Substitutions in a minibinder against a bacterial carboxymuconolactone decarboxylase-like protein

The target was a bacterial carboxymuconolactone decarboxylase-like domain-containing protein.

Target sequence: MARIPYFTAQDAKTDPNKLALLGKEPQMNIFKIVTHATYPIARKFITLPASVLINGKVDPILREMAIVRVGILCHSEYEVHQHLKVSRWVGMPEEKIAALTVGSTATVFSEVECLVLRFTEEMVQYYKVSDKTFNALSKHFSHEELVELSIAVGCYMMISIFLNTFEVDIEDQPLIP

Starting binder sequence: EEDEEEAEELEEKLEEVFIKFANFLFILLEGDDNDGTREAYLKKFEKFKKESEEVIEAMRRVR

The predicted pose of the binder on its target:
């Protein structure tokens, strides 16, 4: 159960900007927590990850590997549950999806896939990417891709920690074991 | 001036595209994970991506 009350359309009825952020029903639980914040803050929280998913130049499969790995390492069932679905939608093979719990040491991943996962793991666990990992990935990724991967990882660390902090309820039922 | 107002309007329109995508994505994520939901995601993703790119191009022409 969420640690604070969900901010609902009823709570927003005199605030048309916040009502717009909540969107049409069914309204998402994470939006109902975020919308407690001052409107510009709540809005940027929503639009930053959306722009990563829509306009980002990192290959969608590689990006989803990183995002799911963030959720696993941050222990966010919500984040993992949601992005396992997106991973399938962008065409990530099931054997690679299953191996995300193992991470960068699983033998199913290509060299670039391992480097993306290691980059992610180092950011989440050590808050800095080592020279070895950074230099190796730089041989495959442009500066644009390196920056955008870093933003995606940091963005979903924020989302995962936020979800955990407020104990946001999962709208959909079964987590994939 | 008019160009500054147009640029602000376009920036707002771009943010609205992202909000609409986020709402669509979360609604779709509540449902069952099947071939129908994957097809819906891919179709709508391309629509939102195209719309965002058109706004970005329009912003470039104003500036």
């Amino acid at each position: 159960m969420a640690r604070i009350p969900y901010f609902t359309a009823q709570d927003a009825k005199t605030d048309p900007n916040k009502l717009a952020l909540l969107g049409k029903e069914p309204q998402m639980n994470i939006f109902k927590i975020v919308t407690h914040a001052t409107y510009p803050i709540a809005r940027k929280f929503i639009t930053l990850p959306a722009s990563v998913l829509i306009n980002g130049k990192v290959d969608p499969i590689l990006r989803e590997m990183a995002i799911v790995r963030v959720g696993i390492l941050c222990h966010s069932e919500y984040e993992v549950h949601q992005h396992l679905k997106v991973s399938r939608w962008v065409g990530m093979p099931e054997e690679k999806i299953a191996a995300l719990t193992v991470g960068s040491t699983a033998t199913v991943f290509s060299e670039v896939e391992c480097l993306v996962l290691r980059f992610t793991e180092e950011m989440v666990q050590y808050y800095k990417v080592s020279d070895k990992t950074f230099n190796a990935l730089s041989k495959h990724f442009s500066h644009e891709e390196l920056v955008e991967l870093s933003i995606a990882v940091g963005c979903y660390m924020m989302i995962s920690i936020f979800l955990n902090t407020f104990e946001v309820d999962i709208e959909d039922q079964p987590l994939i074991p | 001036e008019e160009d500054e107002e147009e640029a602000e309007e376009l920036e707002e329109k771009l943010e609205e595209v992202f909000i609409k995508f986020a709402n669509f994505l979360f609604i779709l994520l509540e449902g069952d994970d099947n071939d129908g939901t994957r097809e819906a995601y891919l179709k709508k993703f391309e629509k939102f991506k195209k719309e965002s790119e058109e706004v970005i191009e329009a912003m470039r022409r104003v500036r």

All structures and effects on binding reported here came from computation, and none was measured experimentally.

Mutant 1 carried p.Ile19Val in the binder's first helix, where isoleucine packed against target Leu21 and Thr47. The change was predicted to be about neutral, and the starting design remained the reference, the best design so far. Valine kept only Leu21, suggesting that the Thr47 contact contributed little.

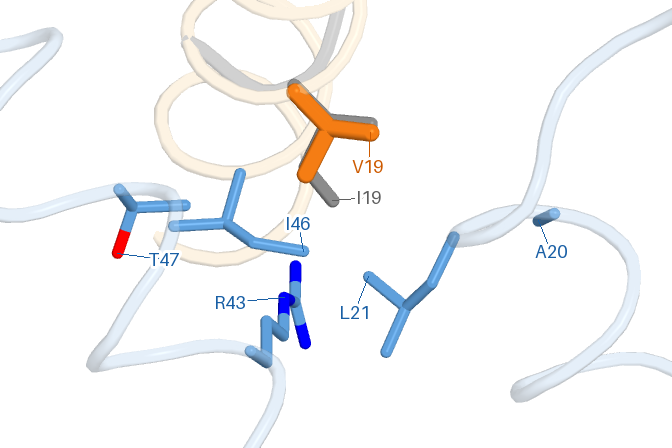
Binder p.Ile19Val with target Leu21 and Thr47, showing the old side chain in gray, the new one in orange and target residues in blue. These views use one predicted model apiece and draw its polar contacts as dashes; some don't hold up in repeat predictions, and the text doesn't count them.

Mutant 2 carried p.Phe18Trp, replacing a first-helix ring that lay against target Thr47, Ala50, Ser51, Ile54 and Asn55. If it were made, binding would be expected to stay much the same, so the reference stood. Tryptophan hydrogen-bonded to Asn55 but lost Ile54, and the two effects may have cancelled.

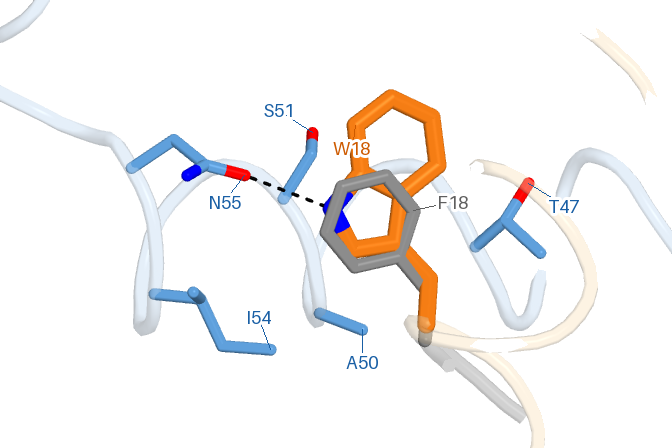
Binder p.Phe18Trp with target Ser51, Ile54 and Asn55.

Mutant 3 carried p.Phe26Ser, farther along that helix, where phenylalanine touched target Met28 and Phe31. Our model estimated that it boosted binding, and it became the reference. Serine packed against target Gln27 and Met28 and hydrogen-bonded to the Met28 backbone, although binder Asp33 lost its salt bridge to target Arg88. A small polar residue probably suited this target loop better than a bulky ring.

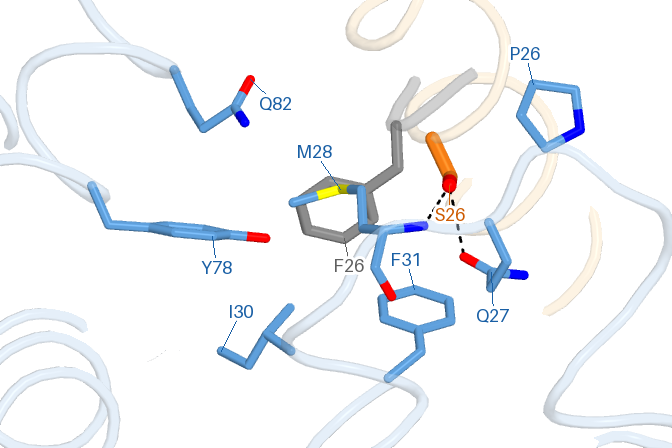
Binder p.Phe26Ser with target Gln27, Met28 and Phe31.

Mutant 4 combined p.Leu25Ala and p.Asp33Glu. First-helix Leu25 grazed target Leu53 and Trp89, and Asp33, in the binder's loop, hydrogen-bonded to Trp89. Predicted binding strength shrank sharply, and the pair was discarded. Glutamate kept the hydrogen bond and reached target Lys85 and Arg88, while alanine made no stable contact. Those contacts poorly explained the decline, though leucine may have supported the packing around it.

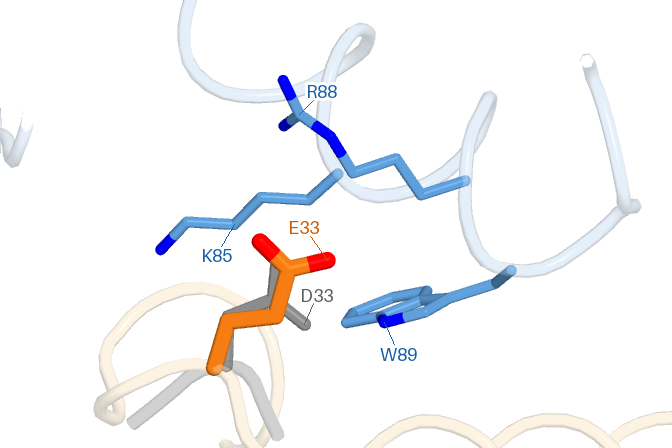
Binder p.Asp33Glu with target Lys85, Arg88 and Trp89.

Mutant 5 combined p.Glu15Pro and p.Ile19Val. First-helix Glu15 formed a salt bridge with target Arg43 and a hydrogen bond with Thr47, and Ile19 touched target Leu21 and Thr47. When evaluated computationally, the pair hurt binding severely and was dropped. The binder could not be placed reliably on the target. Since valine alone had been tolerated, the likelier cause was proline, which removes the charge and disrupts helical hydrogen bonding.

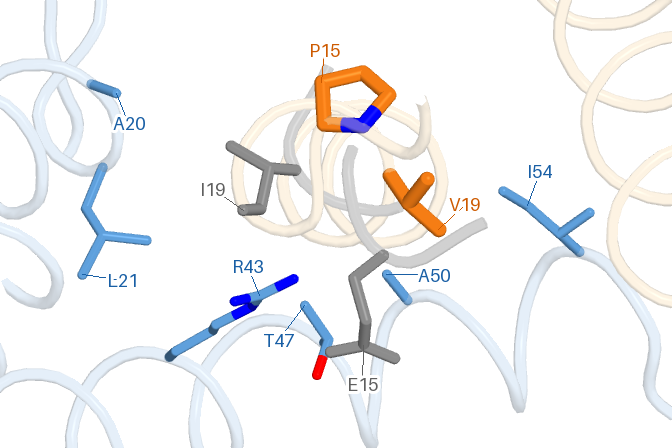
Binder p.Glu15Pro and p.Ile19Val, laid onto the earlier design's pose, with target Leu21, Arg43 and Thr47.

Mutant 6 combined p.Phe18Tyr, p.Asn23His and p.Thr37Ser. Phe18 lay along the target helix from Thr47 to Asn55, first-helix Asn23 hydrogen-bonded to target Gln27, and second-helix Thr37 touched target Trp89. Once these were adopted, the binder was predicted to bind more tightly, making it the new reference. Tyrosine hydrogen-bonded to Asn55 and, unlike tryptophan, kept Ile54. Histidine hydrogen-bonded to the target Leu21 backbone and packed against Leu22, Gly23 and Phe31, while serine stayed on Trp89. Binder Asp33 regained target Lys85 and Arg88, and binder Ser26 lost its hydrogen bond. Both new rings plausibly helped by pairing packing with polar contacts, but neither was tested alone.

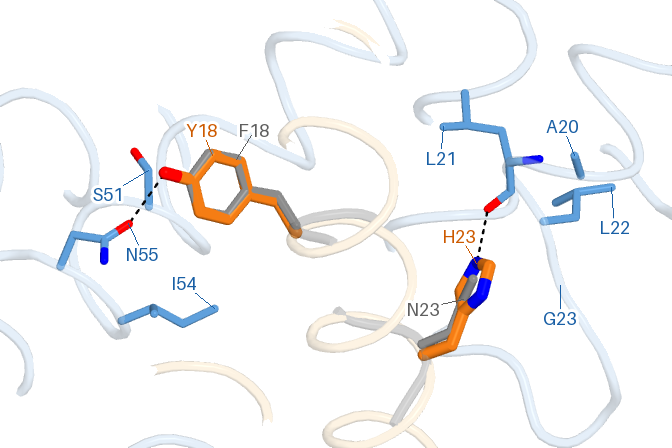
Binder p.Phe18Tyr and p.Asn23His with target Leu21, Leu22, Gly23, Ile54 and Asn55.

Mutant 7 combined p.Ala22Met and p.Asp33Asn. First-helix Ala22 touched only target Phe31, while Asp33 engaged target Lys85, Arg88 and Trp89. The pair was predicted to be roughly neutral and was not kept. Methionine additionally reached target Ile46 and Ala50, but uncharged asparagine lost the Arg88 salt bridge, possibly offsetting the extra packing.

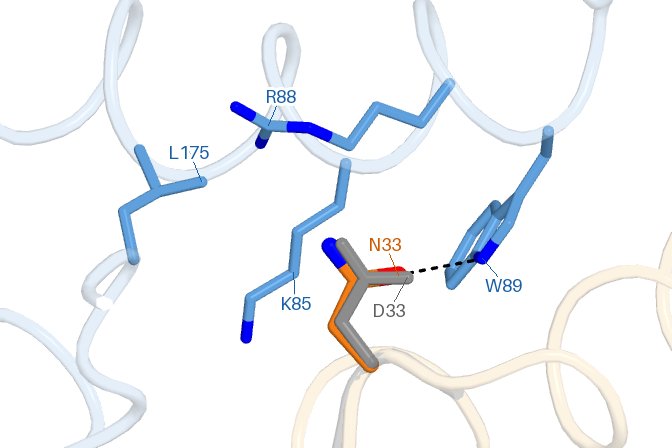
Binder p.Asp33Asn with target Lys85, Arg88 and Trp89.

Mutant 8 combined p.Glu15Asp, p.Ala22Met and p.Arg38Pro. Glu15 held target Arg43 and Thr47, Ala22 touched target Phe31, and second-helix Arg38 packed on target Trp89 and hydrogen-bonded to the Arg88 and Trp89 backbone. If these were made, binding would be expected to be badly compromised, so the reference stood. Methionine packed as in mutant 7, but aspartate lost the Thr47 hydrogen bond and proline only brushed Trp89. Binder Glu12 and Asp33 also lost their salt bridges. Fewer polar anchors at both ends of the interface probably outweighed the added packing.

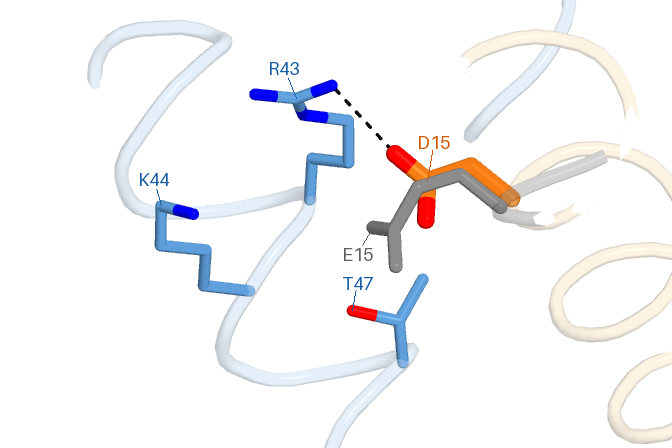
Binder p.Glu15Asp with target Arg43, Lys44 and Thr47.

Mutant 9 combined p.Glu12Met, p.Glu30Lys and p.Tyr41Ile. In the first helix, Glu12 paired with target Arg43, and Glu30 touched target Pro26 and the like-charged Glu171. Second-helix Tyr41 packed on target Trp89. Our model estimated that the set diminished binding, and it was rejected. Methionine touched Arg43 without a salt bridge, lysine contacted only Pro26, and isoleucine stayed on Trp89. Binder Asp33 lost its contacts, so lost charge pairing may have exceeded any relief from repulsion.

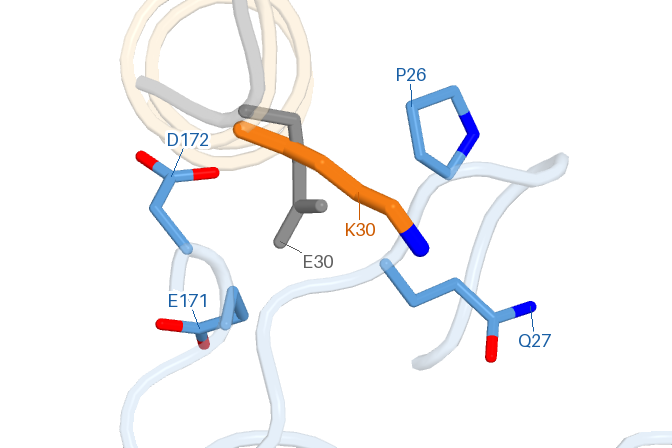
Binder p.Glu30Lys with target Pro26 and Glu171.

Mutant 10 combined p.His23Tyr, p.Ile27Leu and p.Phe48Met. His23 engaged target Leu21, Leu22, Gly23 and Phe31, while first-helix Ile27 and second-helix Phe48 grazed target Pro26 and Ile54, respectively. Predicted binding strength fell, leaving the reference unchanged. Leucine packed on Pro26 and methionine remained marginal, but tyrosine traded all of histidine's partners for target Lys24. Binder Phe21 and Phe45 lost target Ala50 and Leu53, respectively, suggesting looser central packing.

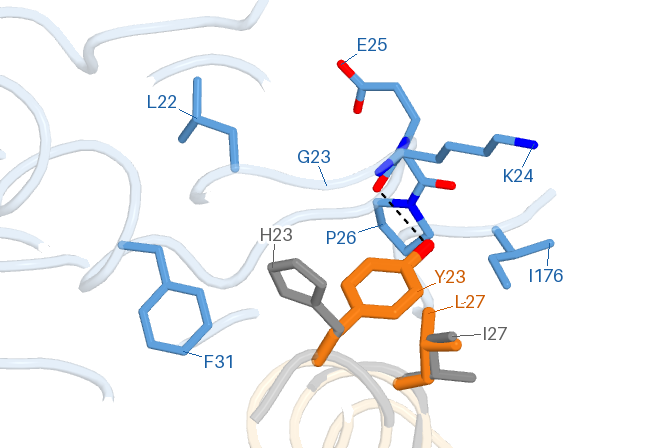
Binder p.His23Tyr and p.Ile27Leu with target Leu22, Gly23, Lys24, Pro26 and Phe31.

Mutant 11 combined p.Ala22Met and p.Glu30Ile. Ala22 touched target Phe31, and Glu30 lay against target Pro26 and Glu171. In the computed evaluation the pair helped binding, and it became the reference. Methionine again spanned target Phe31, Ile46 and Ala50, while isoleucine packed on Pro26, Gln27 and Glu171. Filling a hydrophobic pocket and removing a charge repulsion were both plausible, unseparated causes.

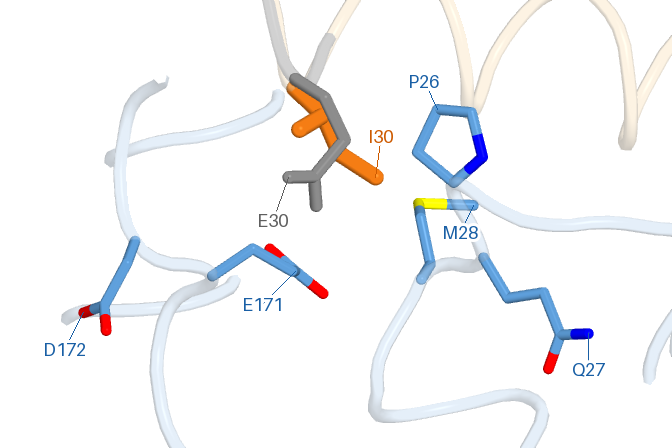
Binder p.Glu30Ile with target Pro26, Gln27 and Glu171.

Mutant 12 combined p.Asn34Ser in the binder's loop and p.Gly36Asp in its second helix, where neither original residue had a stable target contact. With both in place, the binder was predicted to bind about as before, and neither was retained. The new residues also stayed clear of the target, which probably explained the tolerance.

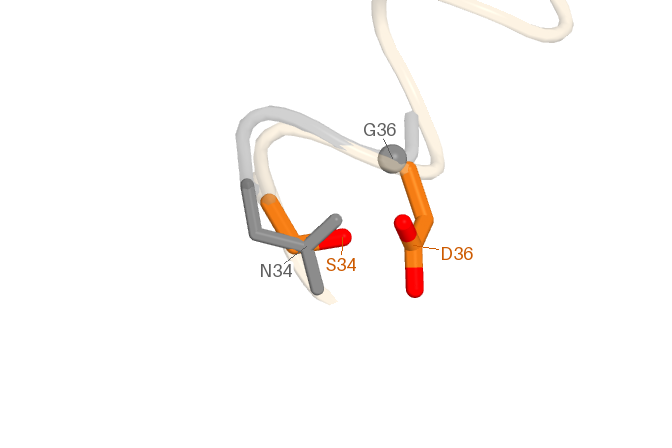
Binder p.Asn34Ser and p.Gly36Asp, with no target residue close enough to be drawn.

Mutant 13 combined p.Glu15Asp, p.Gly31Lys and p.Arg38Pro. Glu15 held target Arg43 and Thr47, loop residue Gly31 grazed target Lys85, and Arg38 hydrogen-bonded to the target Trp89 backbone. This was predicted to be a worse binder and was set aside. Lysine reached target Pro26, but aspartate and proline lost the hydrogen bonds to Thr47 and Trp89, and binder Glu12 lost Arg43. As in mutant 8, missing polar anchors were a likely cause.

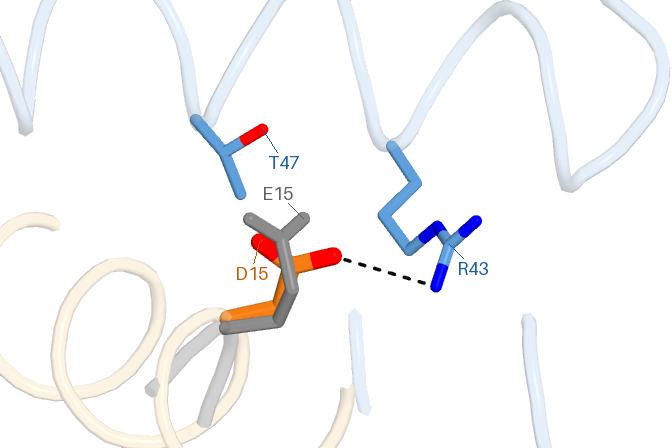
Binder p.Glu15Asp with target Arg43 and Thr47.

Mutant 14 combined p.Glu15Leu and p.Phe48Leu. Glu15 bonded to target Arg43 and Thr47, and Phe48 lightly touched target Ile54. If both were made, binding would be expected to suffer, so neither was kept. Leu15 preserved the packing but neither polar bond, and Leu48 remained marginal. This suggested that position 15 needed glutamate's charge and reach, although it was never changed alone.

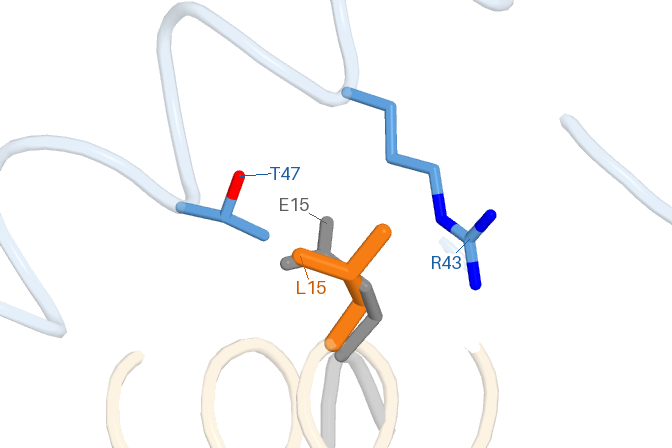
Binder p.Glu15Leu with target Arg43 and Thr47.

Mutant 15 combined p.Glu16Asp, p.Leu28His and p.Arg38Pro. In the first helix, Glu16 had no stable target contact and Leu28 packed on target Trp89, whose backbone accepted a hydrogen bond from Arg38. Our model estimated weaker binding, and the reference stood. Asp16 stayed clear of the target, and histidine and proline both touched Trp89, but the Arg38 hydrogen bond and the Asp33 contacts disappeared. Proline may have disturbed the neighboring binder loop.

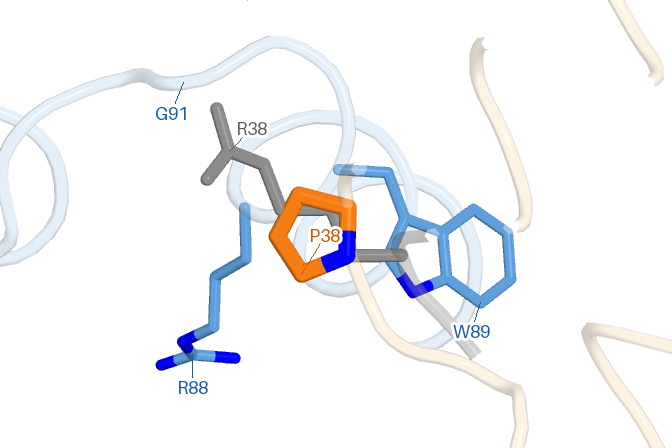
Binder p.Arg38Pro with target Arg88, Trp89 and Gly91.

Mutant 16 combined p.Met22Ile, p.Ser37Leu and p.Lys49Leu. Met22 sat among target Phe31, Ile46 and Ala50, while second-helix Ser37 and Lys49 touched target Trp89 and Ile54, respectively. Predicted binding strength dropped steeply, and the set was discarded. No reliable complex was obtained, so contacts could not identify the cause. Branched isoleucine may have fitted the pocket less well than flexible methionine.

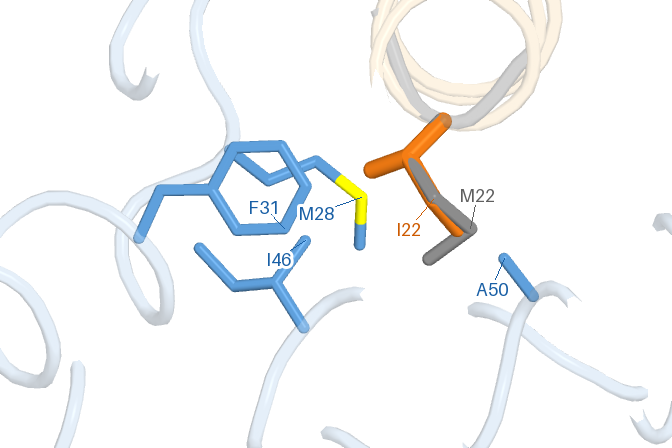
Binder p.Met22Ile with target Met28, Phe31, Ile46 and Ala50.

The best design overall was mutant 11, which had accumulated p.Phe18Tyr, p.Ala22Met, p.Asn23His, p.Phe26Ser, p.Glu30Ile and p.Thr37Ser. It had a confidently modelled interface and was predicted to bind far better than the starting design.

Final binder sequence: EEDEEEAEELEEKLEEVYIKFMHFLSILLIGDDNDGSREAYLKKFEKFKKESEEVIEAMRRVR

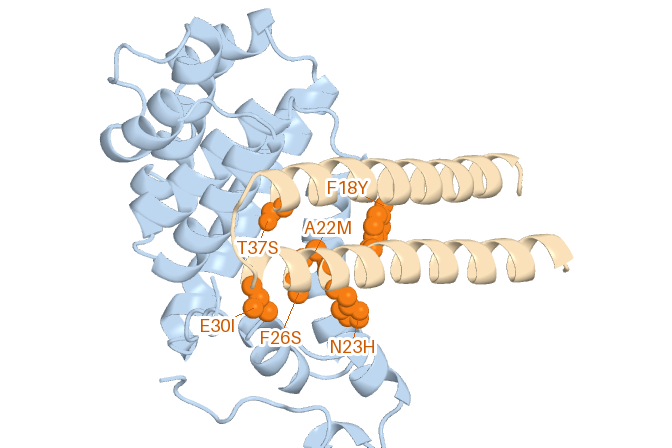
The whole final complex, with the target in pale blue, the binder in pale orange and side chains that differ from the start as orange spheres.

The predictions favored a hydrophobic center on the binder, with Met22 against target Phe31, Ile46 and Ala50, Phe21 and Phe45 against target Leu53 and Ile54, and Tyr18 packing while hydrogen-bonding to target Asn55. Along the target loop, they favored histidine at binder position 23, a small polar residue at 26 and a nonpolar one at 30, near target Glu171. At the ends, they favored binder Glu12 and Glu15 facing target Arg43, an acid at 33 facing target Arg88, and binder Leu28, Leu29, Arg38 and Tyr41 around target Trp89. Judging mostly from combined substitutions, the changes to avoid were helical prolines at 15 or 38, shortening or neutralizing Glu15, and truncating Leu25.